# Shaping a nanobody against a HEPN domain protein

How can a binder cover exposed hydrophobic side chains while accommodating the charged groups among them? That is the problem posed by this mostly helical site on a HEPN domain-containing protein from Thermoprotei.

Target sequence: MELISKGEESFELAKMSMEKGVYWLVCFLSHQSVELVAKGKLYIKAGSFPFTHNICTLIRLLGNPSQEVLDACEFLNPHYTASRYSQMDYYSKNTAELCMRNAEVILSWLKTL

Starting nanobody (VHH): QVQLQESGGGLVQPGGSLRLSCAASGFTFSEASMRWYRQAPGEEREFVAFISSSGSLPNYADSVKGRFTISRDNGKNTLYLQMNSLKPEDTAVYFCVANDRDTDASWGQGTQVTVSS

The predicted pose of the binder on its target:
Amino acid sequence: MELISKGEESFELAKMSMEKGVYWLVCFLSHQSVELVAKGKLYIKAGSFPFTHNICTLIRLLGNPSQEVLDACEFLNPHYTASRYSQMDYYSKNTAELCMRNAEVILSWLKTL
Amino acid sequence: QVQLQESGGGLVQPGGSLRLSCAASGFTFSEASMRWYRQAPGEEREFVAFISSSGSLPNYADSVKGRFTISRDNGKNTLYLQMNSLKPEDTAVYFCVANDRDTDASWGQGTQVTVSS
Repeated sequence: MELISKGEESFELAKMSMEKGVYWLVCFLSHQSVELVAKGKLYIKAGSFPFTHNICTLIRLLGNPSQEVLDACEFLNPHYTASRYSQMDYYSKNTAELCMRNAEVILSWLKTL
Repeated sequence: QVQLQESGGGLVQPGGSLRLSCAASGFTFSEASMRWYRQAPGEEREFVAFISSSGSLPNYADSVKGRFTISRDNGKNTLYLQMNSLKPEDTAVYFCVANDRDTDASWGQGTQVTVSS
């Protein structure tokens, strides 16, 4: 599926952004990776997907995510908007690492579907 | 009308402890993720801790791991930060931050923590 491969590419670009020190982009791409993979999985399952950037909504539609996966999506959800527009979340290396770790939790779960 | 009111800051000696509280109203606290940020004079705001709506699996900045504990009481609409083994580098204004779904973050007014001999 084209969406799933674009989501996977987005995560690889998040890793590269980490190496370049562009920490806001790490968090944005981590969120986008999860969103695109989840939408791709929904399309395979149901032939369509909701028009939303809320990844918690997307993963709940795909199955019964564990509490760990639900916590991870809550960490990531704000970074779609905040990473690009807000100065409220100063983006350090540590925050970027947390974004990637939380994305990996969700992406690993999505692979089991 | 999101309202966040921090309290519990003060002056403390190095090695001491403080417990910050953040009273929340104007939104469904039990459905929001919560964060603590801090800002030292002349510095940018810095992430301190995150806790999900359920209270499971908190996340911490490396500089505070093992010394600070974030927690929440959804029955009292209150967020907490237990700060142990305080260092002068922890001196800052501490802010409570709420993220309610896909909305912009809402910030409290902050509470001053000063760690000094």

All structures and outcomes here come from computation rather than measurement. Residues are numbered sequentially along each chain, not by an antibody scheme. Each variant is built on and compared with the template, the best design so far.

## 1. F50Y

What's the likely effect of F50Y? Likely a large loss in binding. The binder's Phe50, in CDR2, rests against target Glu74 and Phe75, whereas the tyrosine variant has no reliable modelled placement. The added hydroxyl may lack room or a hydrogen-bond partner.

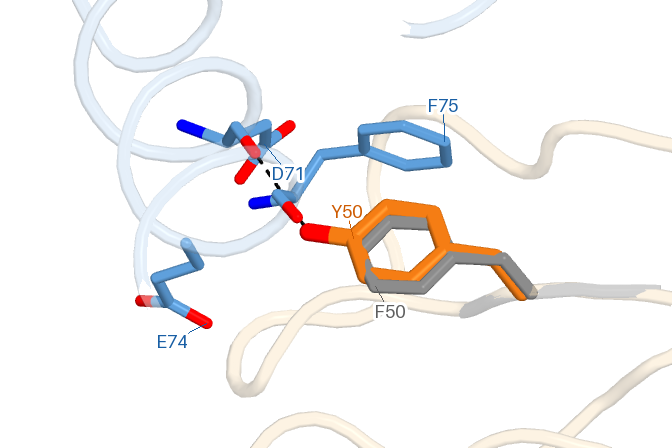
F50Y near target Asp71, Glu74 and Phe75, with the old side chain gray, the new one orange and target residues blue. Throughout, dashed lines are the polar contacts of just the one model drawn; the text goes by what most predictions agree on, which may be fewer bonds.

## 2. N99I

How would you describe the impact of N99I on binding? Positive, most likely. Both side chains at this CDR3 position contact target Pro78, but isoleucine probably suits its nonpolar ring better than an amide does. The binder's Tyr37 also gains contact with target Met88. This variant becomes the template.

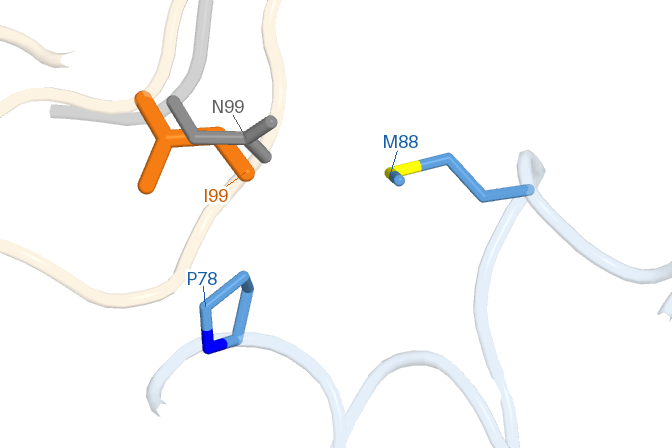
N99I with target Pro78 and Met88.

## 3. T103S

What happens to binding in the T103S variant? It likely stays put. Thr103 in CDR3 only grazes target Asn77, Pro78 and Thr81. Serine hydrogen-bonds to Asn77, but that bond may merely replace one to water. The template keeps threonine.

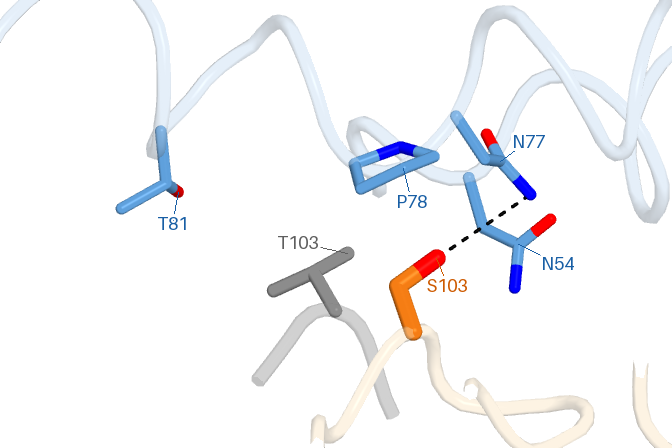
T103S with target Asn54, Asn77, Pro78 and Thr81.

## 4. I99G

How would you characterise the impact of I99G on the bound state? It is predicted to be strongly destabilised. Glycine gives up isoleucine's contact with target Pro78, probably leaving a gap and a looser CDR3. The binder's Arg35 now meets Pro78 and its Tyr37 hydrogen-bonds to target Asp89, but these do not compensate.

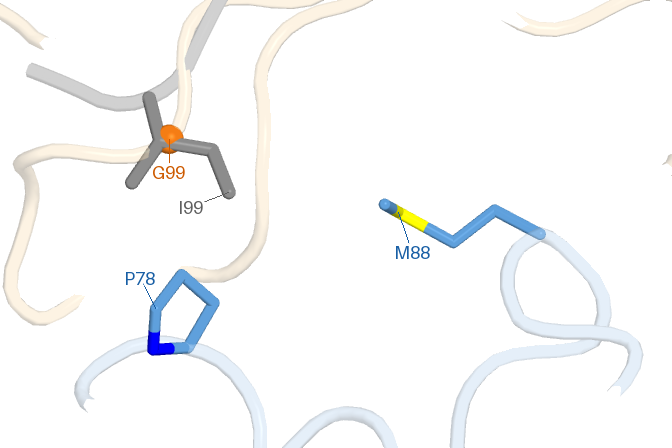
I99G with target Pro78 and Met88.

## 5. S52K

Does S52K hurt the binder's binding? Yes, it is predicted to hurt badly. Ser52 in CDR2 sits against target Asp71 and hydrogen-bonds to it. Lysine offers a complementary charge, yet the variant finds no convincing pose, perhaps because the long chain cannot fit where serine does.

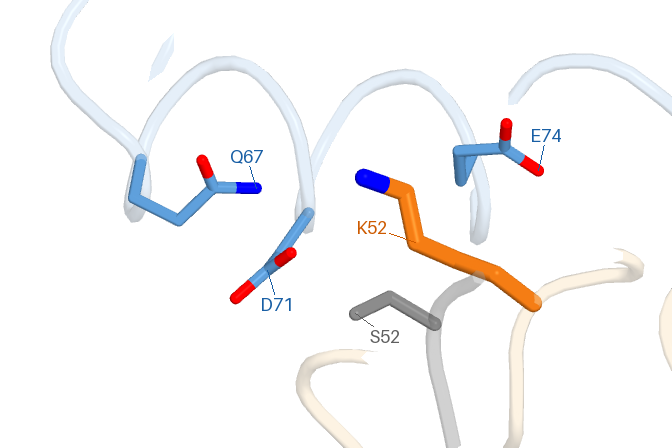
S52K with target Gln67, Asp71 and Glu74.

## 6. S54Q+T103N

Does the S54Q+T103N variant bind the target more tightly than the template? Yes, it is predicted to. In CDR2, Gln54 gives up serine's hydrogen bonds to target Gln67 and Asp71 while still touching Gln67. In CDR3, Asn103 replaces threonine's glancing contacts by lying against target Asn77 and hydrogen-bonding to its backbone.

Two like-charge pairs also appear: binder Lys65 with target Arg101, and binder Arg101 with target Arg60. Neither edit can be credited alone, and both enter the template.

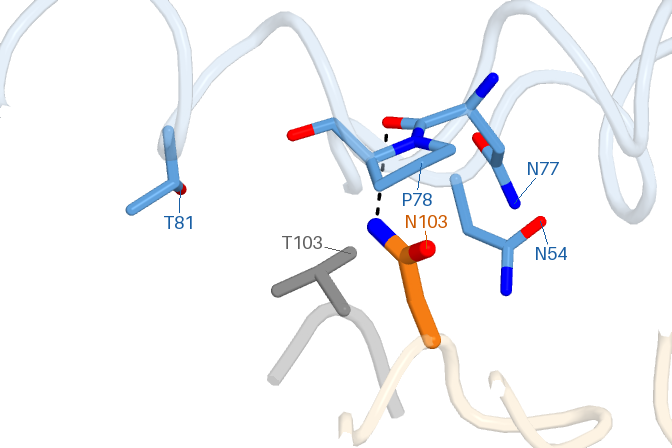
The T103N edit with target Asn54, Asn77, Pro78 and Thr81.

## 7. F50L+Q54T

What's the likely effect of F50L+Q54T? Likely a large loss in binding. The template's Phe50 contacts target Glu74 and Phe75, and its Gln54 contacts target Gln67. With both shortened, the complex cannot be modelled with confidence. Losing the flat aromatic face is a plausible cause, but the two CDR2 edits cannot be separated.

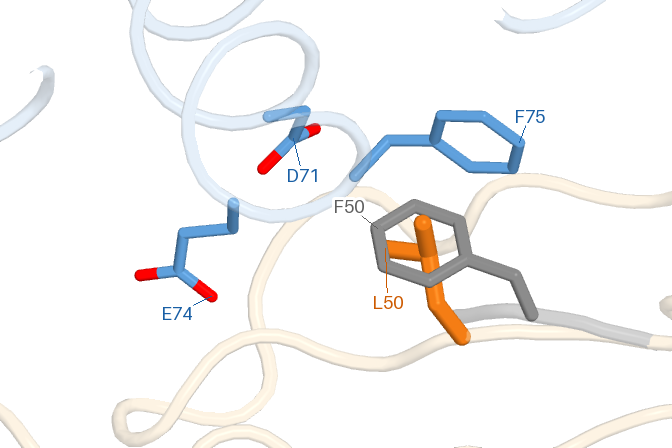
The F50L edit with target Asp71, Glu74 and Phe75.

## 8. S53K

How would you describe the impact of S53K on binding? Negative, most likely. Ser53 in CDR2 hydrogen-bonds to target Glu74 through both backbone and side chain. Lysine touches Glu74 and keeps the backbone bond, but loses the other and brings positive charge near target Arg60, which may explain the decline. The binder's Leu57 also shifts from target Asp71 to Glu68.

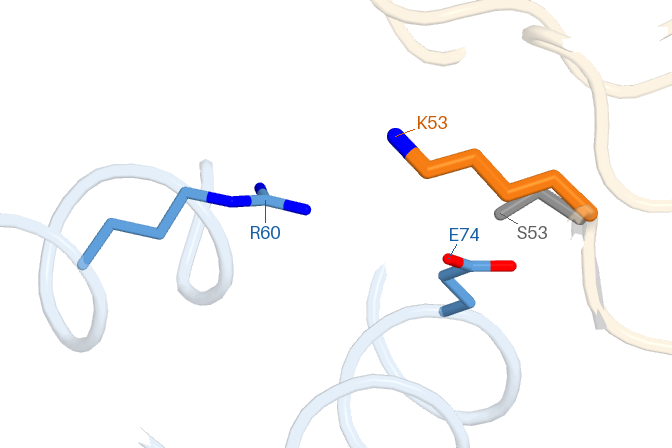
S53K with target Arg60 and Glu74.

## 9. F50W+N103L

What happens to binding in the F50W+N103L variant? It likely drops sharply, and no dependable pose emerges. Tryptophan may be too bulky for the place Phe50 occupies against target Glu74 and Phe75. In CDR3, leucine cannot reproduce Asn103's hydrogen bond to the backbone of target Asn77. Either edit, or both, could be responsible.

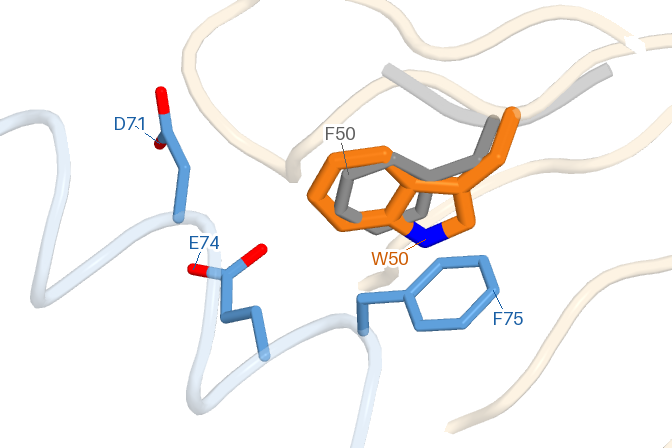
The F50W edit with target Asp71, Glu74 and Phe75.

## 10. S56Q

How would you characterise the impact of S56Q on the bound state? It is predicted to be essentially unaltered. Ser56 in CDR2 hydrogen-bonds to target Asp71, while glutamine leans on target Gln67 instead. The binder's Leu57 also loses contact with Asp71. The exchange appears roughly even, and serine stays.

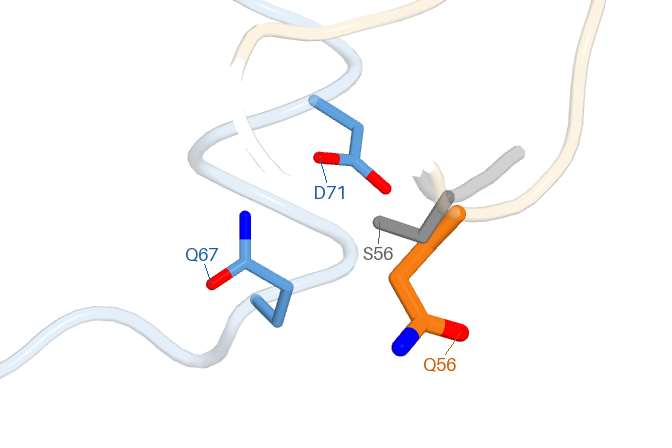
S56Q with target Gln67 and Asp71.

## 11. S56N

Does S56N hurt the binder's binding? No, predicted binding is essentially unchanged. Asparagine only brushes target Gln67 and Asp71, so serine's hydrogen bond disappears with little in return. That bond seems dispensable, perhaps because the binder's Ser52 also serves Asp71. The template is unchanged.

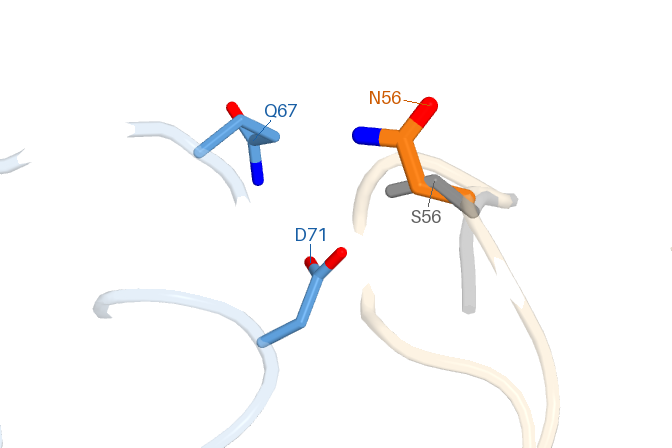
S56N with target Gln67 and Asp71.

## 12. S56H

Does the S56H variant bind the target more tightly than the template? No, predicted binding is about the same. Histidine trades the hydrogen bond to target Asp71 for contact with Gln67, and the binder's Leu57 picks up target Glu68. Such tolerance suggests a position at the rim of the interface. Serine is retained.

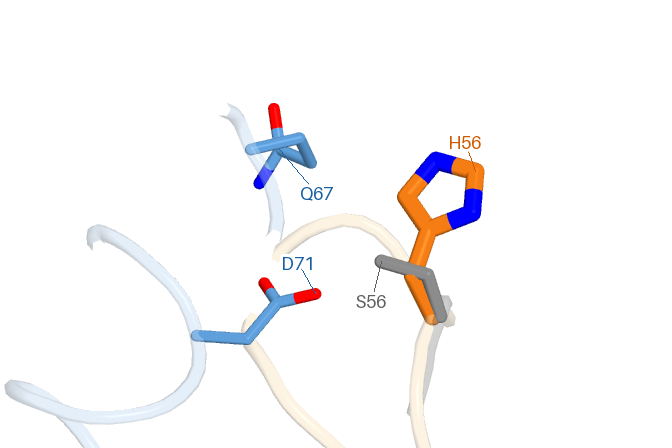
S56H with target Gln67 and Asp71.

## 13. R35H

What's the likely effect of R35H? Likely a large loss in binding. Arg35 in CDR1 hydrogen-bonds to the backbone of target Glu74 and Phe75, whereas histidine makes no lasting contact. Arginine's length and multiple donors probably let it reach carbonyls that the shorter ring cannot. The binder's Leu57 also loses touch with target Asp71.

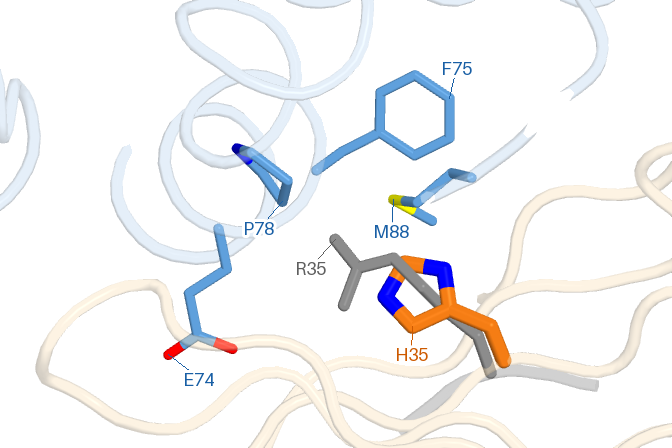
R35H with target Glu74, Phe75, Pro78 and Met88.

## 14. P58R

How would you describe the impact of P58R on binding? Positive, most likely. Neither proline nor arginine at this CDR2 position consistently touches the target, so the contacts do not explain the gain. Removing proline's backbone constraint might help neighbouring residues settle. This variant becomes the template.

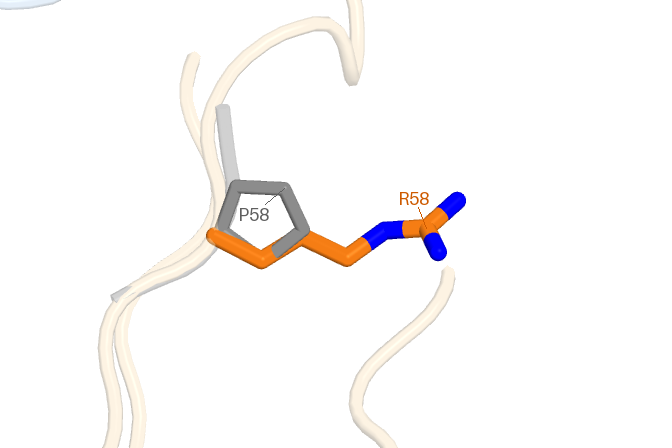
P58R, with no target residue close enough to be drawn.

## 15. N103I

What happens to binding in the N103I variant? It likely goes down. Isoleucine at this CDR3 position still lies against target Asn77 but cannot make asparagine's hydrogen bond to its backbone. Since serine's hydrogen bond alone brought no gain over threonine, the position may need close contact and a polar bond together.

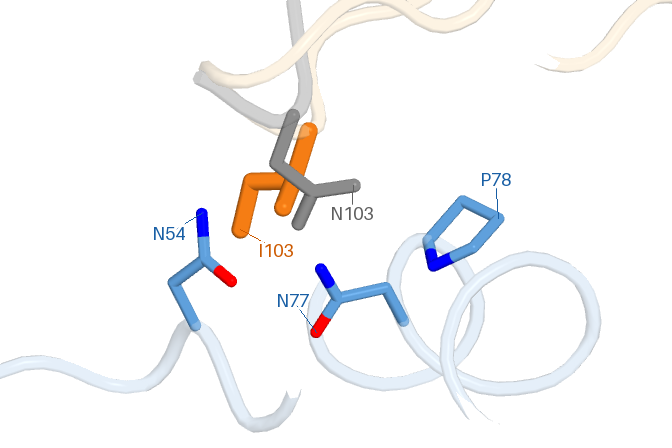
N103I with target Asn54, Asn77 and Pro78.

## 16. S53Y+R101V

How would you characterise the impact of S53Y+R101V on the bound state? It is predicted to be strongly destabilised, with no trustworthy pose. In the template, Ser53 hydrogen-bonds to target Glu74, while the binder's Arg101, in CDR3, rests against target Arg60 and bonds through its backbone to target Asn54. Tyrosine may crowd Glu74 and valine may fall short of Arg60, but their shares are unknown.

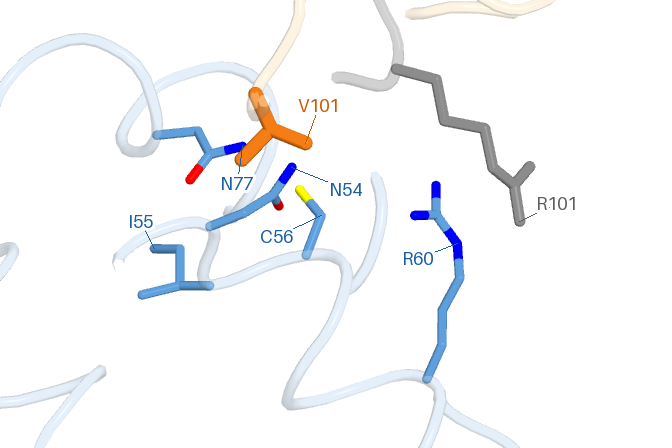
The R101V edit, laid onto the earlier design's pose, with target Asn54, Ile55, Cys56, Arg60 and Asn77.

## 17. R101Y

Does R101Y hurt the binder's binding? Yes, it is predicted to. Tyrosine keeps the backbone hydrogen bond to target Asn54 and lies against that residue, but gives up arginine's contact with target Arg60. Arginines can associate despite their like charges, so that contact may be worth more than the repulsion costs.

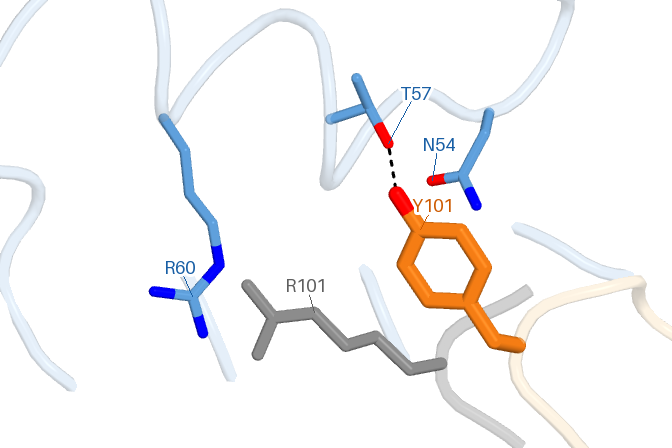
R101Y with target Asn54, Thr57 and Arg60.

## What this target wants

The best design carries S54Q+P58R+N99I+T103N. It is predicted to bind far better than the starting nanobody, through a confidently modelled interface.

Final sequence: QVQLQESGGGLVQPGGSLRLSCAASGFTFSEASMRWYRQAPGEEREFVAFISSQGSLRNYADSVKGRFTISRDNGKNTLYLQMNSLKPEDTAVYFCVAIDRDNDASWGQGTQVTVSS

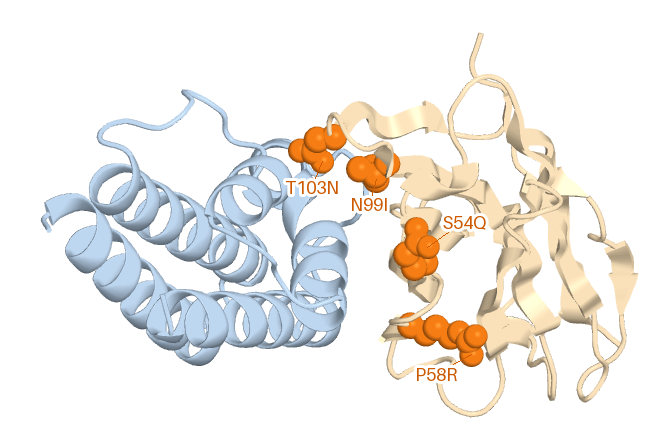
The final complex, with the target pale blue, the binder pale orange and side chains that differ from the start as orange spheres.

The predictions favor a binder with phenylalanine at 50 against target Glu74 and Phe75, arginine at 35 reaching their backbone, and isoleucine at 99 covering target Pro78 and Met88. Small hydroxyl side chains at 52 and 53 suit target Asp71 and Glu74. Asparagine is favored at 103 beside target Asn77, and arginine at 101 beside target Arg60. The binder's framework residues Tyr37, Phe47 and Trp107 add hydrophobic contacts, though they are never varied.

Binder position 56 tolerates several polar side chains. Arginine at 58 is favored for unclear reasons, and glutamine at 54 is supported only as part of a pair.

The predictions argue against replacing the binder's Phe50, shortening its side chains at 35 or 99, removing the polar group at 103, or putting lysine at 52 or 53 merely because an acidic residue is close. On this surface, fit and hydrogen-bond geometry appear to be better guides than charge alone.